User: The target is ribose 5-phosphate isomerase B: MRVILASDHAGLRLKEKIKKYLARKKIEYEDLGTNSFKSVDYPDYALKVAEKVAKNNNTRGILVCGTGTGMTIAANKVKGIRAVAAYDAYSAKMSRIDNDTNVLGLRGRFFPLEKIKKIINVWLDTPFSGEKRHKWRIKKIRDYEMKR

The starting antibody Fv, numbered sequentially along each chain, is: VH: EVQLVESGGGLVQPGGSLRLSCAASGFDIIYDDMNWVRQAPGKGLEWVGEIDGGVRSGTTHYAESVKGRFTISRDDSKNSLYLQMNSLKTEDTAVYYCARLDDFGLDDSGSPFGLDPWGQGTTVTVSS VL: DIVMTQTPLSLSVTPGQPASISCKSSQSLLLDEGSYFLNWVLQKPGQSPQRLIYEGSKRASGVPDRFSGSGSGTDFTLKISRVEAEDVGVYYCMQVKTYVTFGQGTKLEIK

Computed backbone of the complex, before any changes:
Amino acid sequence: MRVILASDHAGLRLKEKIKKYLARKKIEYEDLGTNSFKSVDYPDYALKVAEKVAKNNNTRGILVCGTGTGMTIAANKVKGIRAVAAYDAYSAKMSRIDNDTNVLGLRGRFFPLEKIKKIINVWLDTPFSGEKRHKWRIKKIRDYEMKR
Amino acid sequence: EVQLVESGGGLVQPGGSLRLSCAASGFDIIYDDMNWVRQAPGKGLEWVGEIDGGVRSGTTHYAESVKGRFTISRDDSKNSLYLQMNSLKTEDTAVYYCARLDDFGLDDSGSPFGLDPWGQGTTVTVSS
Amino acid sequence: DIVMTQTPLSLSVTPGQPASISCKSSQSLLLDEGSYFLNWVLQKPGQSPQRLIYEGSKRASGVPDRFSGSGSGTDFTLKISRVEAEDVGVYYCMQVKTYVTFGQGTKLEIK
Repeated sequence: MRVILASDHAGLRLKEKIKKYLARKKIEYEDLGTNSFKSVDYPDYALKVAEKVAKNNNTRGILVCGTGTGMTIAANKVKGIRAVAAYDAYSAKMSRIDNDTNVLGLRGRFFPLEKIKKIINVWLDTPFSGEKRHKWRIKKIRDYEMKR
Repeated sequence: EVQLVESGGGLVQPGGSLRLSCAASGFDIIYDDMNWVRQAPGKGLEWVGEIDGGVRSGTTHYAESVKGRFTISRDDSKNSLYLQMNSLKTEDTAVYYCARLDDFGLDDSGSPFGLDPWGQGTTVTVSS
Repeated sequence: DIVMTQTPLSLSVTPGQPASISCKSSQSLLLDEGSYFLNWVLQKPGQSPQRLIYEGSKRASGVPDRFSGSGSGTDFTLKISRVEAEDVGVYYCMQVKTYVTFGQGTKLEIK
């Protein structure tokens, strides 16, 4: 599994911590920016990550902005992406088990780092359940995407 | 506050066994890589092994000098780390420390990536 | 296996004078610009080891600013600008890139 990372300027510090963590755990990653605190437009980065993740089943995306919401919205516009803005270990876990999420949106401001670490760990480690009812619901979402 | 307290050291004969404990408080050990480090009398620090937390939680790694003789485990319900030492040799005589790999930090300062905290140590003496 | 080689192994310093300790790793400890998997640890007489420097150059909480770390890639230096009596002990460099490996240690004594 390989992780594709990006942030806007508000998420930069947290993104850099995540890179160091992934490197220590020997998880391959690719950082698509931003690389400075200069203000940027978050969709430019979210869409780049989402497109790479959509093309490769063995990749996941992590997106960091102020609240995690804007980049999550943008990522979900790319076909094949199921992005979640998880806010605790339980929501991160269930997003994987039930919904096979492939992009994680994280809050980069005013949020406990210990919670972020738990969210990342659980989200990266939790497999999709593969249950028929969840596959069927995901198929309904995919079918809607394909009609557009 | 984050703390580690080792116990279980003592005198044991060569070929014997001993189990060390490390009680953690202020954090959940399941999310952090936990390490055992030892120091023989008058010698430097020597890494013994690690049990992973977080991603790949529960995976263990050992220094070559202790492989096959030492086993690291943890009890999540007691928030405790263990070192089971079997087939002890006189060269295993040391102060044994547990230490946490502080890999993410608790605030916005940089990523610490180092051993912090350390316990106070527990002494193991292997002697006839 | 990342081997850490420390020099000197012993250092005797007049109070108020600077001290410098070198550490070399067998492999690069660089993660990215400004971030290294290199720590400096001090063990004072009769005490548990304590972290001084992380990421090659960043001081841990409570560490006086007379301690500084520098270096890049495989070559690292710990400097003490003015040695004080409480600085006595053994200094270790330590890598945390692939598990943990320590240097041999440098014993600092006051003349």

All structures and binding outcomes here are computed predictions, not measurements.

Heavy-chain Phe104, in CDR-H3, nestles among target Lys17, Ile18, Tyr21, Leu113, Ile116 and Lys117. Does F104I do anything to binding at all?

Expert: Yes, it greatly weakens predicted binding. No reliable pose emerges; the smaller, branched isoleucine probably cannot fill this largely hydrophobic pocket as the ring does.

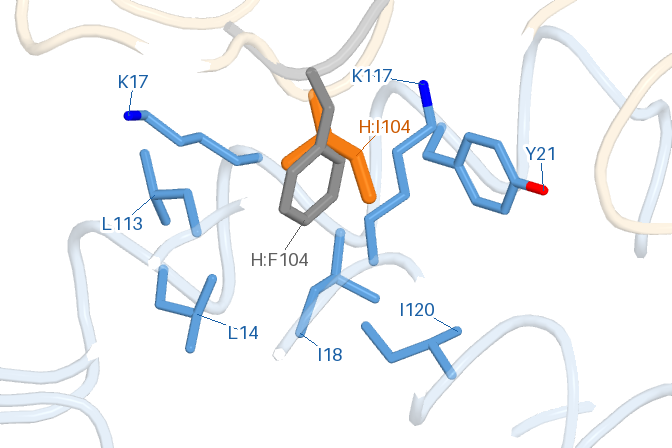
Heavy-chain F104I, old side chain gray and new orange, with target residues including Ile18, Tyr21 and Lys117 in blue. The close-ups each come from a single predicted structure, whose polar contacts are dashed; a bond that most other predictions lack is treated as absent in the text.

User: In CDR-H2, heavy-chain Gly54 grazes the target, while Val55 rests on target Ile27, Asn121 and Leu124. Light-chain Asp32, in CDR-L1, lies near target Glu16. With heavy-chain G54L + V55S + light-chain D32N, is the binder less sticky?

Expert: Yes, it is predicted to be less sticky. Leu54 reaches target Val122 and Asp125, and Ser55 hydrogen-bonds to target Tyr21 and Asn121. Losing valine's hydrophobic packing may outweigh these gains, though no mutation is isolated.

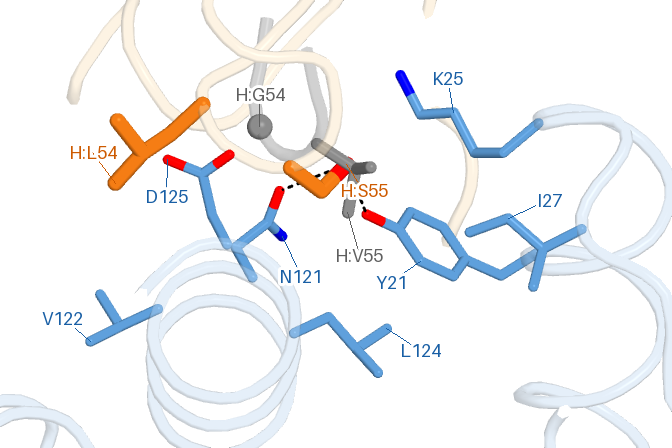
Heavy-chain G54L + V55S near target Tyr21, Ile27, Asn121 and Asp125.

User: Besides pocket-filling Phe104, heavy-chain Asp108 skims target Lys17 and Leu113, and light-chain Ser35 skims target Lys20. Does heavy-chain F104D + D108Y + light-chain S35D make the binder stick better?

Expert: No, predicted binding is far worse, with no dependable pose. Burying a charge in the pocket is a plausible cause, although the other mutations may contribute.

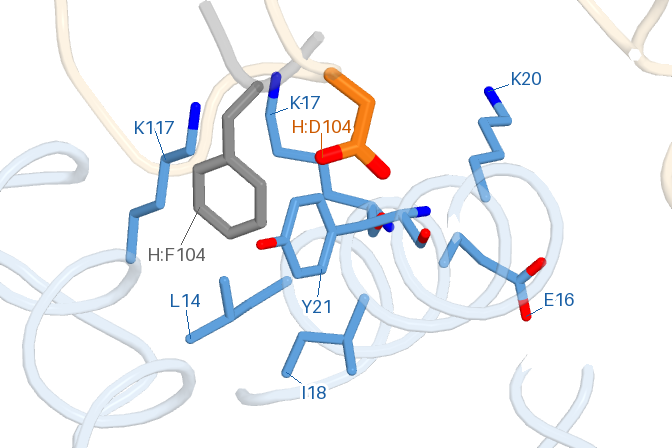
Heavy-chain F104D, laid onto the earlier design's pose, near target Lys17, Ile18 and Tyr21.

User: Heavy-chain Asp33, in CDR-H1, forms salt bridges with target Arg24 and Lys25. Does D33T make the association less stable?

Expert: Yes, the modelled association is far less stable, and the pose is uncertain. Neutral threonine presumably cannot replace a carboxylate that pairs with both positive charges.

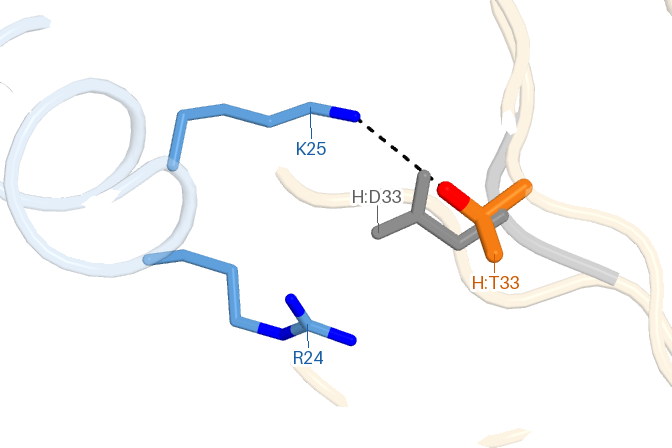
Heavy-chain D33T beside target Arg24 and Lys25.

User: Say whether heavy-chain F104E, replacing the ring beside target Ile18 and Tyr21, hurts or helps binding.

Expert: It hurts predicted binding badly, leaving no trustworthy pose. Despite the nearby target lysines, this pocket appears to need nonpolar bulk.

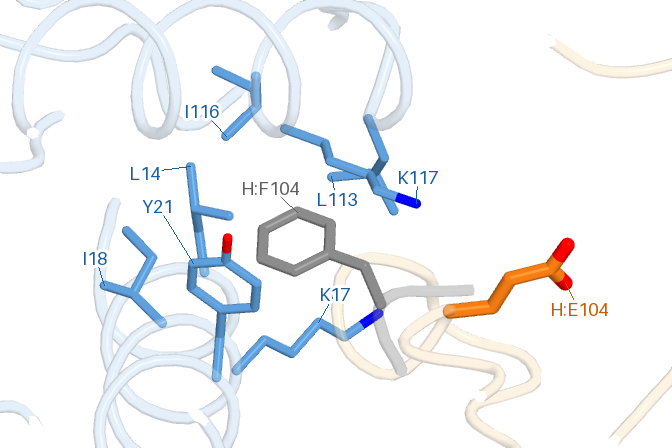
Heavy-chain F104E among target Lys17, Ile18, Tyr21 and Lys117.

User: Next to Gly54 and the packed Val55, heavy-chain Arg56 hydrogen-bonds to target Asp125 and the backbone of target Lys25. Does heavy-chain G54L + V55A + R56N affect binding at all?

Expert: Yes, it sharply weakens predicted binding, and the antibody cannot be placed reliably. Shorter side chains at 55 and 56, or the loss of a flexible glycine, could be responsible.

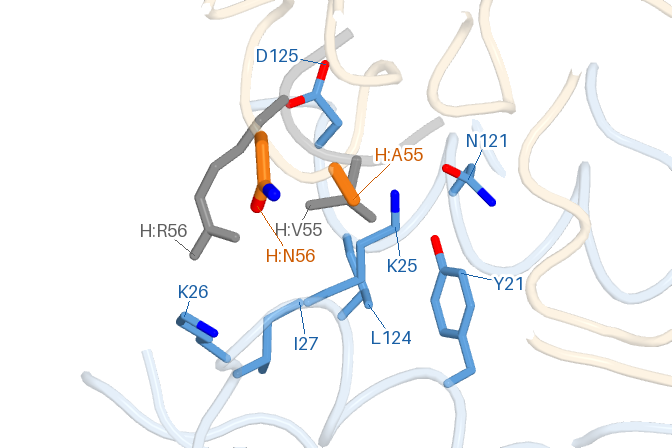
Heavy-chain V55A + R56N near target Lys25, Ile27, Leu124 and Asp125.

User: Light-chain Leu31, in CDR-L1, leans on target Lys20. With L31F, does the binder become less sticky?

Expert: No, it is predicted to be stickier, and this variant becomes the running best. Phe31 covers target Lys19, Lys20 and Ala23, its broad ring probably suiting the alanine and the lysines' hydrocarbon stems. Heavy-chain Asp52 also gains a salt bridge with target Lys25, and heavy-chain Ser111 a backbone hydrogen bond to target Lys20.

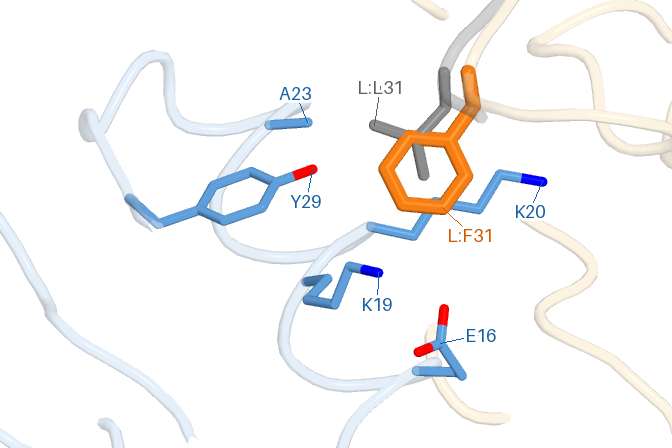
Light-chain L31F beside target Lys19, Lys20 and Ala23.

User: Heavy-chain Phe104 now sits against target Ile18, Tyr21 and Lys117. Does F104L make the binder stick better?

Expert: No, predicted binding is much worse, without a credible pose. Leucine, like isoleucine, is hydrophobic, so the ring's size and flatness seem to matter too.

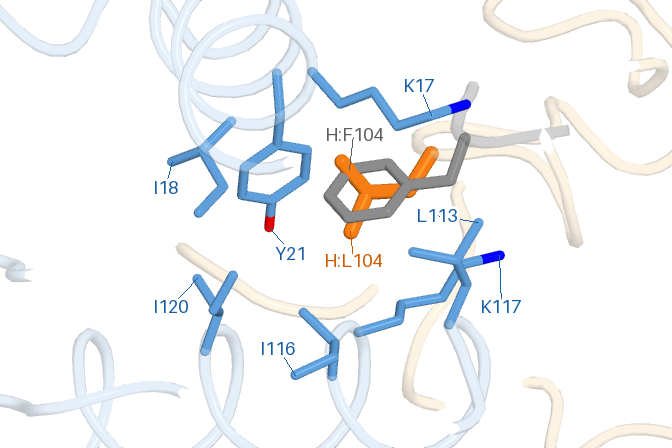
Heavy-chain F104L among target Ile18, Tyr21 and Lys117.

User: Heavy-chain Arg56 still bonds to target Lys25 and Asp125. Does R56K make the association less stable?

Expert: No, computed stability is about the same, so the running best stands. Lys56 loses the bond to target Asp125 but keeps the one to the target's Lys25 backbone, suggesting another long, positive donor suffices.

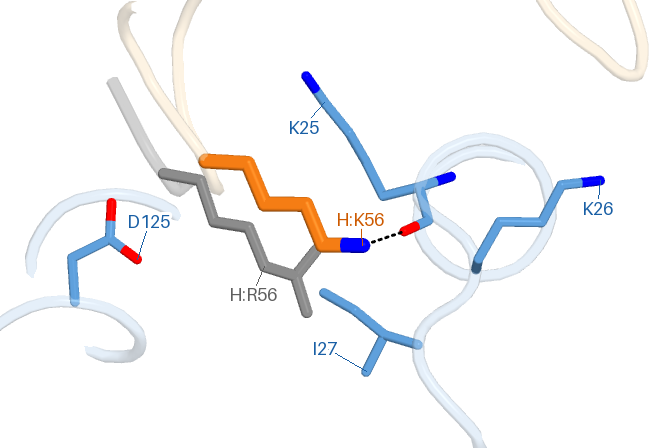
Heavy-chain R56K near target Lys25 and Asp125.

User: Heavy-chain Asp28 pairs with target Lys118, and the backbone of light-chain Val96 bonds to target Arg24. Say whether changing them along with Arg56, in heavy-chain D28W + R56H + light-chain V96E, hurts or helps.

Expert: It hurts predicted binding severely. With no reliable pose the cause is unclear, but the missing salt bridge and histidine's shorter reach are candidates.

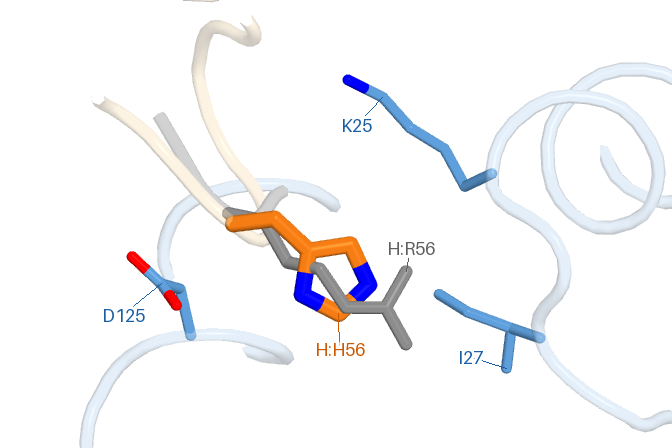
Heavy-chain R56H near target Lys25, Ile27 and Asp125.

User: Heavy-chain Pro112 has no lasting target contact, light-chain Phe31 covers target Lys19, Lys20 and Ala23, and light-chain Asp32 faces target Glu16. Does heavy-chain P112A + light-chain F31L + D32S do anything to binding?

Expert: Yes, it weakens predicted binding. Leu31 holds only target Lys20, which Ser32 merely brushes, and Ala112 makes no steady contact. The heavy-chain Asp52 salt bridge also disappears. Undoing L31F is the likeliest cause, though not isolated here.

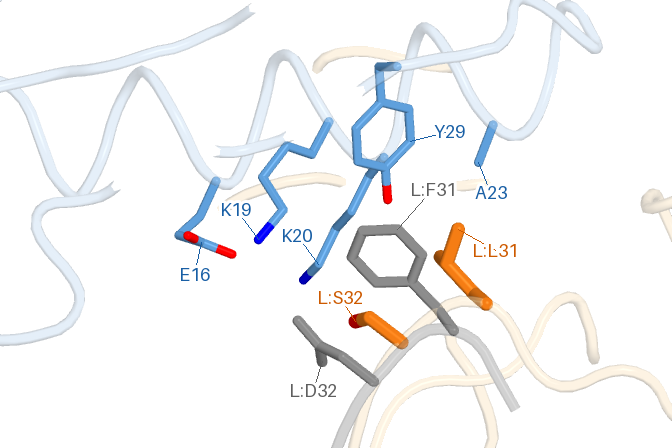
Light-chain F31L + D32S near target Glu16, Lys19, Lys20 and Ala23.

User: Light-chain Asp32 remains close to target Glu16. With D32N alone, is the binder less sticky?

Expert: No, it is expected to be stickier, and D32N joins the running best. Asn32 hydrogen-bonds to target Glu16, apparently turning repulsion between acids into attraction. This also points toward G54L + V55S as the problem in the earlier variant containing D32N.

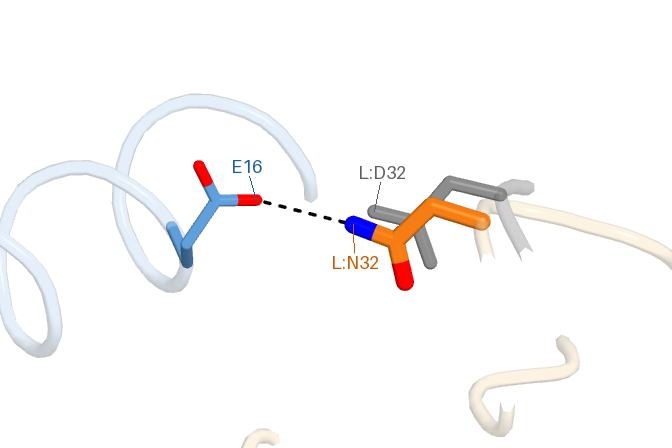
Light-chain D32N beside target Glu16.

User: Heavy-chain Ser111, in CDR-H3, touches target Lys20 and makes a backbone hydrogen bond to it. Does S111Y make the binder stick better?

Expert: No, predicted binding is worse. Tyr111 spreads over target Glu16, Lys17 and Lys20 but loses the hydrogen bond, and heavy-chain Asp28 loses its salt bridge with target Lys118. The added bulk may shift how the antibody sits.

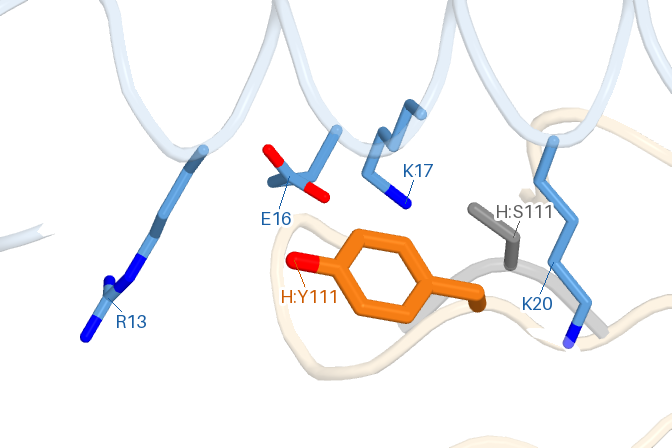
Heavy-chain S111Y near target Glu16, Lys17 and Lys20.

User: In CDR-L3, light-chain Tyr99 makes a backbone hydrogen bond to target Arg24, which light-chain Val100 grazes. Heavy-chain Arg56 links target Lys25 and Asp125. Does heavy-chain R56P + light-chain Y99F + V100I destabilize the association?

Expert: Yes, the modelled association is far less stable. Pro56 and Phe99 lose those hydrogen bonds, Ile100 stays marginal, and heavy-chain Glu50 loses its salt bridge with target Arg24. Proline cannot donate hydrogen bonds and may distort CDR-H2, though the light-chain mutations could share the blame.

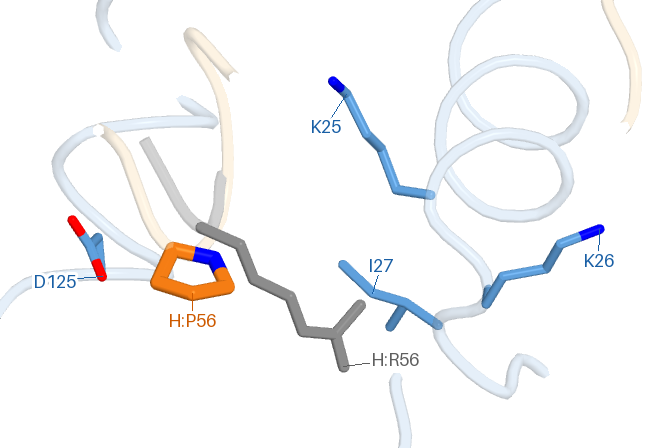
Heavy-chain R56P near target Lys25 and Asp125.

User: Heavy-chain Gly54 skims target Tyr21, Asn121 and Asp125. Light-chain Phe37 rests on target Lys20 and Arg24, and light-chain Phe31 on the same helix. Say whether heavy-chain G54K + light-chain F31L + F37W hurts or helps.

Expert: It hurts predicted binding greatly, and no convincing pose remains. Giving up the Phe31 ring probably contributes, and lysine may crowd CDR-H2, but the effects cannot be separated.

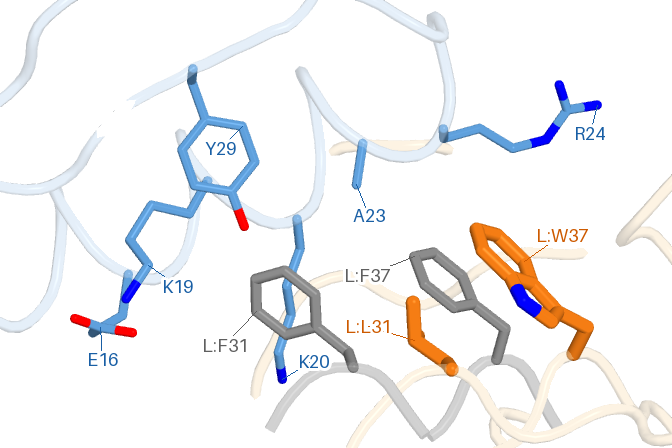
Light-chain F31L + F37W near target Lys19, Lys20, Ala23 and Arg24.

User: Heavy-chain Leu106, in CDR-H3, brushes target Leu113, while heavy-chain Arg56 and light-chain Phe37 keep the contacts just described. Does heavy-chain R56K + L106D + light-chain F37W do anything to binding?

Expert: Yes, it strengthens predicted binding, and all three mutations join the running best. Trp37 adds target Ala23 to its contacts, Lys56 keeps the bond to target Lys25, and Asp106 stays peripheral. The wider ring may help, as may an extra acid near a basic surface, but neither is isolated. R56K alone is neutral in the earlier comparison.

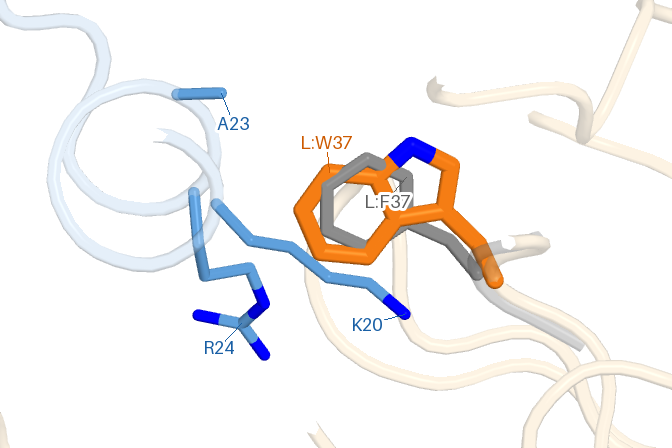
Light-chain F37W beside target Lys20, Ala23 and Arg24.

User: Which design is best overall?

Expert: The one carrying heavy-chain R56K + L106D and light-chain L31F + D32N + F37W, predicted to bind far better than the start: VH: EVQLVESGGGLVQPGGSLRLSCAASGFDIIYDDMNWVRQAPGKGLEWVGEIDGGVKSGTTHYAESVKGRFTISRDDSKNSLYLQMNSLKTEDTAVYYCARLDDFGDDDSGSPFGLDPWGQGTTVTVSS VL: DIVMTQTPLSLSVTPGQPASISCKSSQSLLFNEGSYWLNWVLQKPGQSPQRLIYEGSKRASGVPDRFSGSGSGTDFTLKISRVEAEDVGVYYCMQVKTYVTFGQGTKLEIK

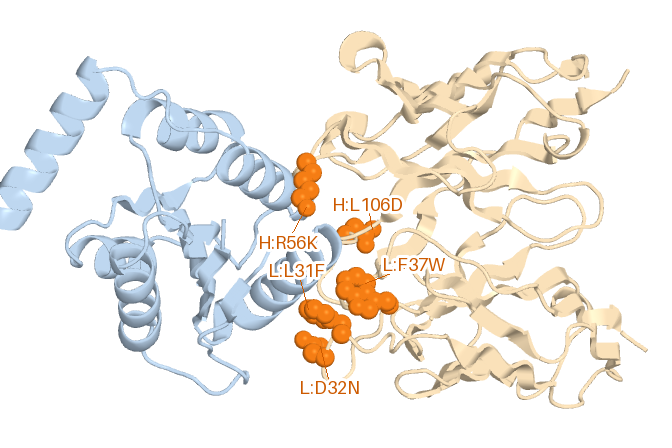
The final complex, target pale blue and binder pale orange, with side chains that differ from the start as orange spheres.

User: What does this target want from a binder?

Expert: The predictions favor aromatic rings and well-placed acids against its lysine-rich helices. On the heavy chain, they favor Phe104 in the pocket by target Ile18, Tyr21 and Lys117, and Asp33 facing target Arg24 and Lys25, with further salt bridges from the binder's Asp28, Asp32, Glu50, Asp52 and Asp103. Heavy-chain position 56 suits arginine or lysine, 111 a small residue, and 54 and 55 probably glycine and valine.

On the light chain, they favor Phe31, and possibly Trp37, over target Lys20 and Ala23, and neutral Asn32 beside target Glu16.

They disfavor an acid next to that glutamate and, on the heavy chain, aliphatic or acidic replacements for Phe104, removing the charge of Asp33, and tyrosine's bulk at 111.